Our target is a peptidase C-terminal archaeal/bacterial domain-containing protein from Planctomycetota.

Target sequence: MRDMKTIGAVAFALMLAGTAQAGAFSEAESNNTLGTANSLGLFDVPGGSVIIDGAIGDNDVDWFEFTLADEASLSVFAAFSSGGSGDGVMQLVASGGDVIGFDDDSGIGLMPALQVESLSAGTYYIGLSGFGDVDSSSVDSDDLADGIGHTESFNYKLSVGFTIVPAPGATALLGLGGLVATRRRR

Starting binder: EIKLKLLDSDLLEKDEDKGYTDRVFFYQDENFNLVVFVERFDKDGKATAQKVWVNGKKVYDKNRPVQ

A model of the two together, with the target as the first chain:
Amino acid sequence: MRDMKTIGAVAFALMLAGTAQAGAFSEAESNNTLGTANSLGLFDVPGGSVIIDGAIGDNDVDWFEFTLADEASLSVFAAFSSGGSGDGVMQLVASGGDVIGFDDDSGIGLMPALQVESLSAGTYYIGLSGFGDVDSSSVDSDDLADGIGHTESFNYKLSVGFTIVPAPGATALLGLGGLVATRRRR
Amino acid sequence: EIKLKLLDSDLLEKDEDKGYTDRVFFYQDENFNLVVFVERFDKDGKATAQKVWVNGKKVYDKNRPVQ
């Protein structure tokens, strides 16, 4: 018989020495441009996540800067929070100013989520804005979110997660996949 | 046998007319994957629905645990 609470309930009892992550971050306005982005710092450990608390108001866009010490996978997930729904858009931007990623609604409801399997070491930016600011036509361009064109307003939690891609000699990872609702029940 | 570290959680939605509360939970697994749960709780605090994203990709969306 399967557990009533599938993956989450069982996993809680077996978690490694884990507590609420010290990487919590509160956004600080004004961060409407790449030049005023809030810095998340250097990501130089094998993996981790930063959870950002913030808010989007009229003509607002929140930019965050981070630096990868090595090649890494990147996972960014925006959720509206504190009991209110939201409709966001998200851009990933390389240090030269080019938009290299965009998402509108792959997350919860109409909120964005992005995944990139491999990014080279370097500095990047994540922008979170309201629907109406930019769209998918900005990819491979320098058309950056500037907050203009949207009237969305919501609180959010934005997670920026990364995993350093191991060198070829680290093949001992042996295909450990992401979490899925899968069990060996044969 | 899946190990998850809770990073944060919050209230996502409460609908008093329908008698439920949705919460988001941000987890990290032992391979540093970002695992996000949305769980719906009824008035008695029982989880009645679950959605899961792994690294930004939805992988589970079911009412009730089955398997």

Every structure and binding outcome here is predicted, not measured.

## Positions 31 and 32

We begin with Asn31Asp + Phe32Gly. The binder's Asn31 grazes the target's Thr163, while Phe32 rests on its Pro46, Gly47 and Thr163. The pair weakens predicted binding, so the starting design remains our incumbent. Asp31 still grazes Thr163, but Gly32 only brushes the target. Losing the ring probably costs packing.

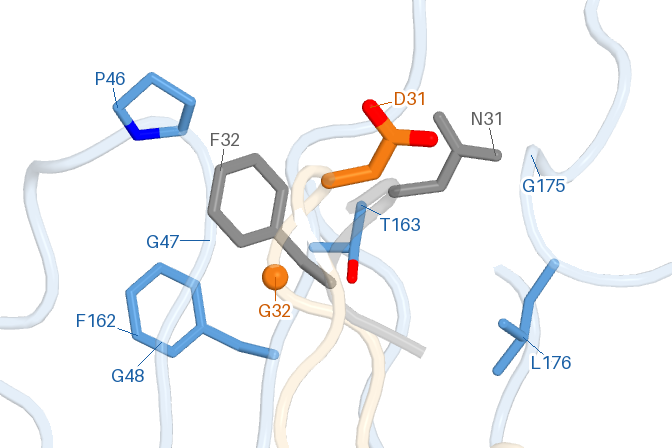
Phe32Gly + Asn31Asp near target Pro46, Gly47 and Thr163, with old side chains gray, new ones orange and target residues blue. In every panel, a dashed line is a polar contact in that particular model; the description keeps to bonds found in a majority of the models.

## Positions 5 and 35

Next comes Lys5Arg + Val35Leu. Lys5 touches target Met15; Val35 has no steady partner. Estimated affinity is close to the incumbent's, and we keep neither mutation. Neither new residue holds a contact, suggesting that the one with Met15 is dispensable.

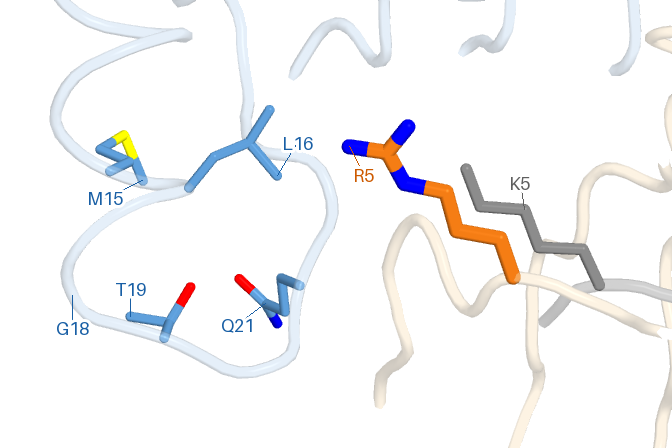
Lys5Arg near target Met15 and Leu16.

## Positions 7 and 47

In Leu7Phe + Ala47Lys, the original leucine sits against target Ile51, and the alanine has no lasting contact. This mutant is expected to bind far less tightly and is dropped. No reliable pose emerges, so contacts cannot tell us why.

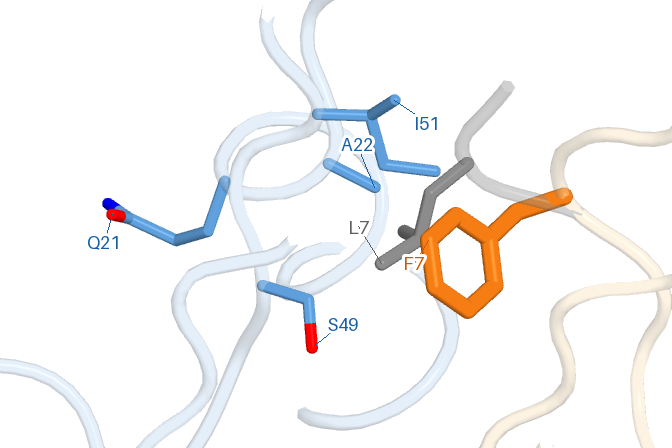
Leu7Phe near target Ser49 and Ile51.

## Positions 7 and 31

Now take Leu7Phe + Asn31Met, replacing the residues beside target Ile51 and Thr163. Predicted affinity is badly compromised, again without a trustworthy pose. The shared phenylalanine is our suspect, perhaps too bulky beside Ile51, though it is never tested alone.

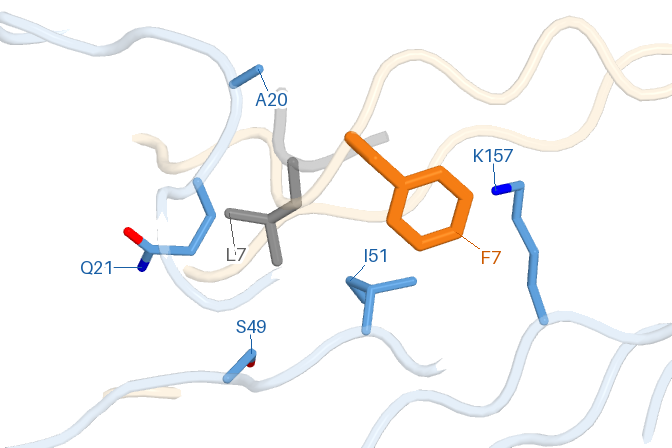
Leu7Phe, overlaid on the earlier pose, near target Ile51 and Lys157.

## Positions 27 and 50

Tyr27Phe + Gln50Ser changes two strand residues without steady target partners. Basically, it leaves predicted binding as it was, and the incumbent stays. The replacements find no partners either.

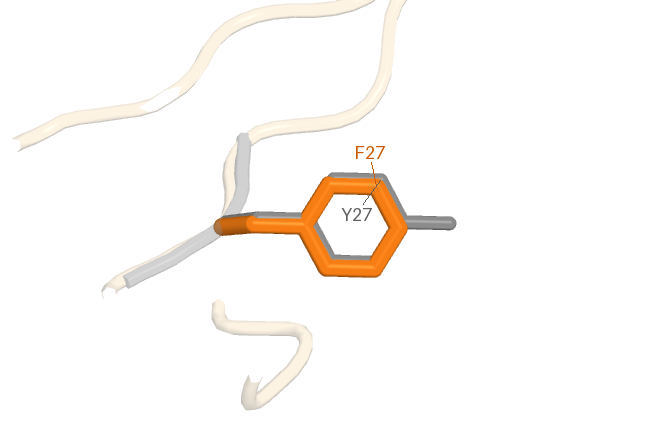
Tyr27Phe, with the old binder overlaid on the new pose and no target residue close enough to draw.

## Positions 10 and 34

Consider Asp10Trp + Leu34Met. Asp10 touches target Ser81 and Lys157 and hydrogen-bonds to the Ser82 backbone; Leu34 meets target Ser159. The pair improves predicted binding and becomes the incumbent.

In a shifted pose, Trp10 adds target Ala79 and bonds to the Phe80 backbone instead, while Met34 reaches target Ser75 and Phe77. Broader packing may outweigh the contacts lost elsewhere, but we cannot credit either mutation separately.

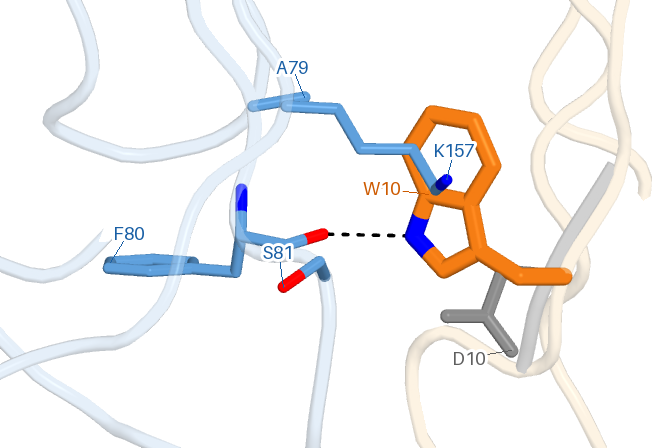
Asp10Trp, with the old binder overlaid on the new pose, near target Ala79, Phe80, Ser81 and Lys157.

## Positions 24 and 55

Then we have Val24Met + Asn55Gln. Val24 leans on target Ile108, and Asn55 hydrogen-bonds to target Ser75. Estimated affinity falls far below the incumbent's. Met24 adds target Phe77 and Ala79, but Gln55 loses the hydrogen bond, and binder residues 8, 10 and 34 shed contacts. Longer side chains may unseat their neighbors.

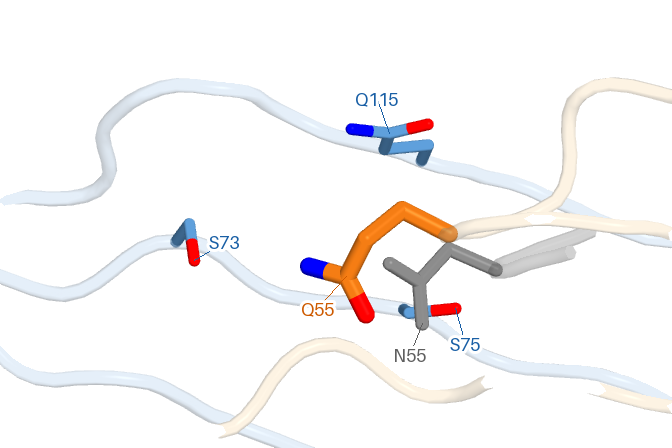
Asn55Gln near target Ser75 and Gln115.

## Positions 10 and 23

With Trp10Thr + Arg23Tyr, we replace the ring spanning target Ala79 to Ser81, along with an arginine that has no steady contact. The binder is expected to bind more tightly, and both mutations stay.

Thr10 keeps target Ser81 and Lys157; Tyr23 finds no partner. Binder Asp8 and Leu12 regain target Ile51 and Ile108, respectively. Perhaps threonine, which suits strands, lets this one settle, although Tyr23 could help indirectly.

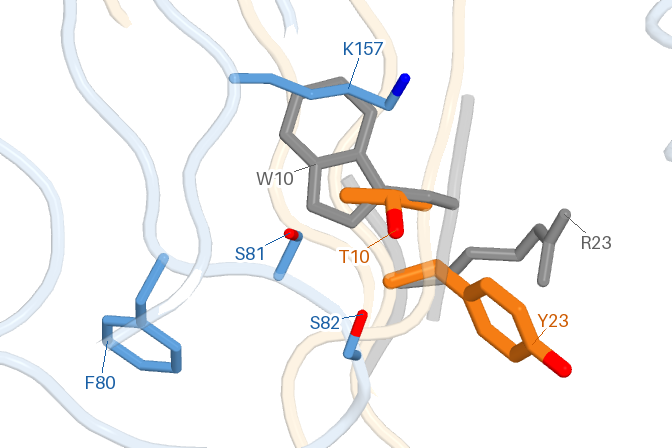
Trp10Thr + Arg23Tyr, with the old binder overlaid on the new pose, near target Ser81 and Lys157.

## Positions 10 and 64

What about Thr10Val + Arg64Lys? Thr10 contacts target Ser81 and Lys157, while Arg64 has no regular partner. Predicted affinity is compromised, so we keep the incumbent. Valine retains both contacts, but binder Leu11 leaves target Gly83 as other contacts form. Threonine's hydroxyl may suit these polar surroundings better, though the contacts don't settle it.

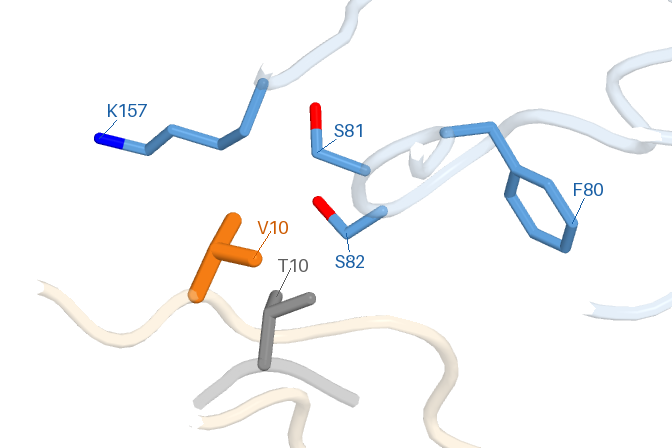
Thr10Val near target Ser81, Ser82 and Lys157.

## Positions 24 and 50

Val24Leu + Gln50Leu alters the valine against target Ile108 and a glutamine with no steady contact. What it does is sharply reduce predicted binding. Leu24 still meets Ile108, and Leu50 grazes target Val180, but binder Phe32 loses its packing and backbone hydrogen bond with target Thr163. Extra bulk may be displacing the binder.

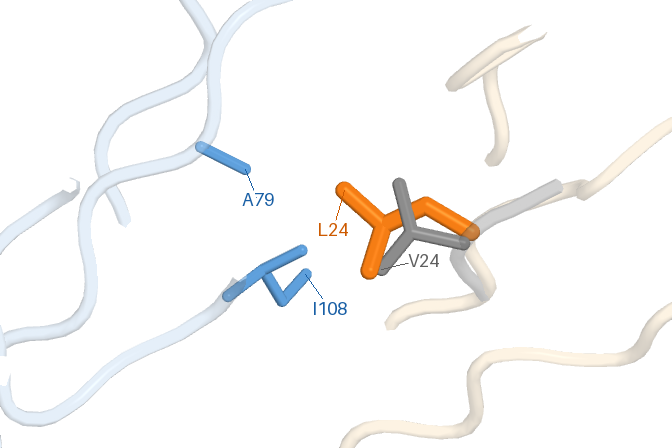
Val24Leu, with the old binder overlaid on the new pose, near target Ala79 and Ile108.

## Position 28

Gln28Asp comes on its own. In the incumbent, the glutamine only skims target Gly48 and Ser49. The mutation improves predicted binding and is carried forward.

Asp28 nestles against Gly48 and hydrogen-bonds to both the backbone and side chain of Ser49, while binder Met34 gains target Ser159. Here we can credit one mutation: the short carboxylate seems well placed to accept bonds from this strand.

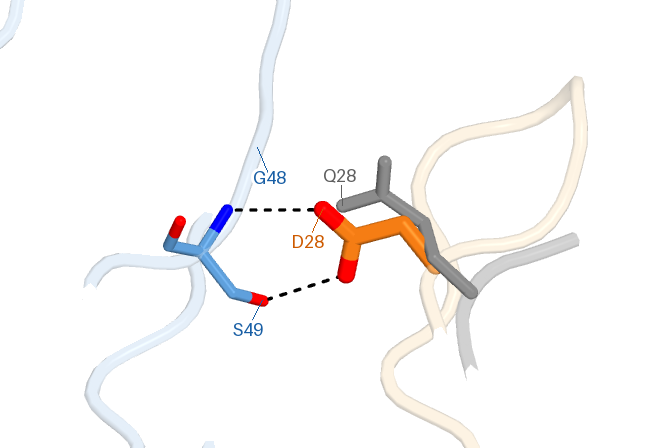
Gln28Asp near target Gly48 and Ser49.

## Positions 12 and 24

Turn to Leu12Met + Val24Trp. Both original residues touch target Ile108, and Leu12 also meets Phe80. Estimated affinity is much lower than the incumbent's. Met12 gains a backbone bond with target Gly83, and Trp24 adds packing and a bond to the Phe80 backbone, yet binder residues 10, 11 and 34 lose contacts. Crowding is again plausible.

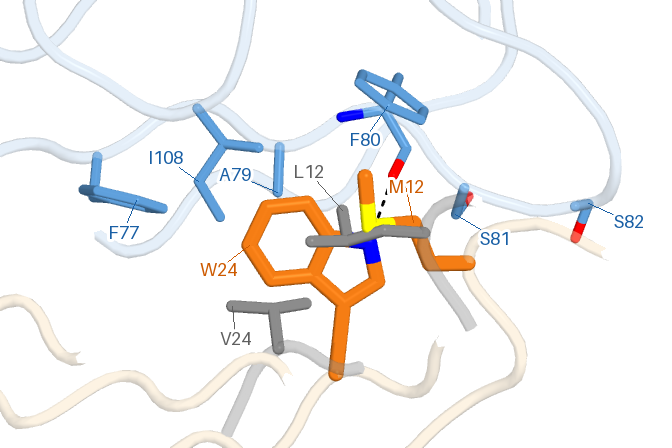
Leu12Met + Val24Trp near target Phe77, Phe80 and Ile108.

## Positions 28 and 34

In Asp28Met + Met34Leu, we exchange the aspartate bonded to target Ser49 and the methionine covering target Ser75, Val76, Phe77 and Ser159. The binder is expected to bind less tightly, so neither is kept. Met28 retains only target Gly48, and Leu34 only Ser159. Lost hydrogen bonds and shorter reach could both contribute.

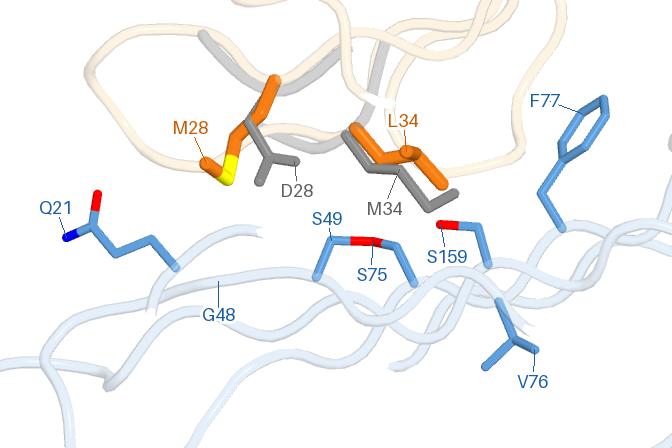
Met34Leu + Asp28Met near target Ser49, Ser75, Phe77 and Ser159.

## Positions 32 and 56

Now comes Phe32Tyr + Gly56Ala. Phe32 lies against target Pro46, Gly47 and Thr163; Gly56 only brushes the region around target Ser75 and Ala113. Predicted affinity is improved, giving us a new incumbent.

Tyr32 keeps Pro46, Gly47 and a backbone bond to Thr163. Ala56 fits against target Ser75, Ala113 and Leu114, while binder Asn55 now bonds to Ser75 through its backbone. The added methyl may fill a small gap, though tyrosine could share the credit.

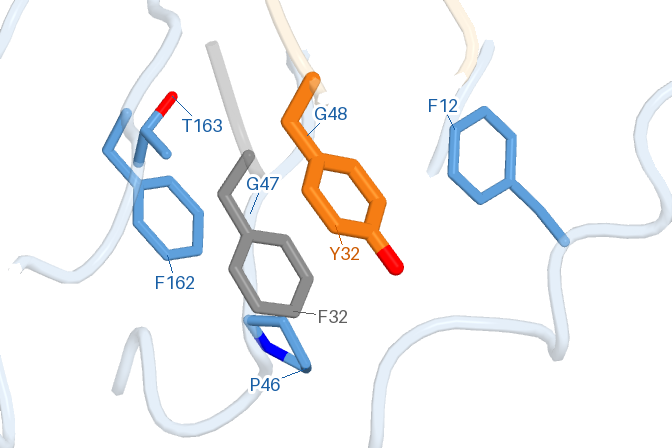
Phe32Tyr near target Pro46, Gly47 and Thr163.

## Positions 28 and 55

Asp28Leu + Asn55Tyr replaces residues hydrogen-bonded to target Ser49 and Ser75. Basically, it cuts predicted binding severely. Leu28 touches only target Gly48, and Tyr55 meets target Gln115. Both sites lose their hydrogen bonds, which packing apparently cannot replace.

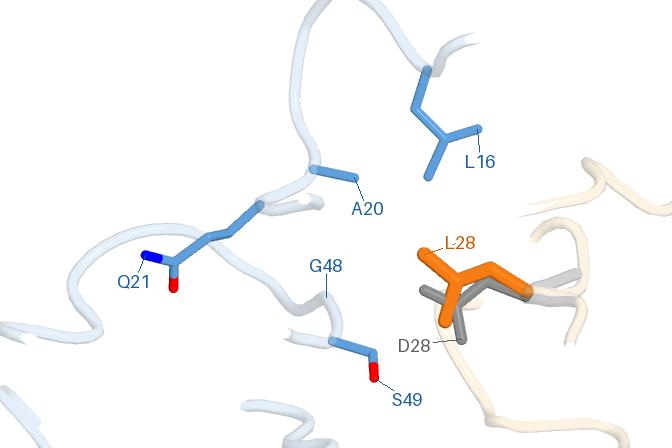
Asp28Leu, with the old binder overlaid on the new pose, near target Gly48 and Ser49.

## Positions 12 and 55

Take Leu12Lys + Asn55Leu. Leu12 rests on target Phe80 and Ile108, and Asn55's backbone bonds to target Ser75. The pair greatly weakens predicted binding and is discarded. Lys12 loses Phe80, and Leu55 trades its bond for packing. Binder Asp28 and Tyr32 also lose hydrogen bonds. Putting a charge on that hydrophobic patch is probably part of the cost.

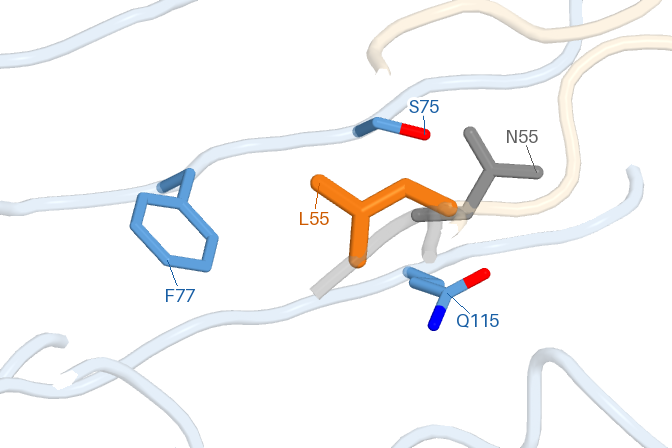
Asn55Leu near target Ser75, Phe77 and Gln115.

## What the target wants

Our best design carries Asp10Thr + Arg23Tyr + Gln28Asp + Phe32Tyr + Leu34Met + Gly56Ala. It has a confidently modelled interface and is predicted to bind far better than the start.

Final binder: EIKLKLLDSTLLEKDEDKGYTDYVFFYDDENYNMVVFVERFDKDGKATAQKVWVNAKKVYDKNRPVQ

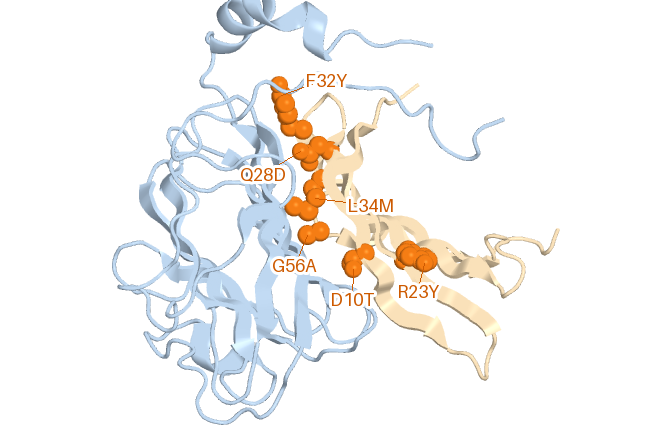
The final complex, with the target pale blue, the binder pale orange and changed side chains as orange spheres.

The predictions favor hydrophobic cover for the target's strands: binder Leu7 and Phe26 on Ile51, Leu12 on Phe80, Val24 and Val38 on Ile108, and Val36 and Trp53 on Phe77. They also favor an aromatic ring at 32, flexible methionine at 34 and small alanine at 56.

Polar contacts complete the fit. Binder Asp28, the best-supported choice, bonds to target Ser49, Thr10 to Ser82 and Asn55 to Ser75. Never varied, binder Asp8 forms a salt bridge with target Lys157, and Leu11 pairs backbones with target Ser82 and Gly83.

Allowing that these mutations came in pairs, the predictions argue against extra bulk at 7, 24 or 55, charge at 12, hydrophobic residues at 28 and glycine at 32.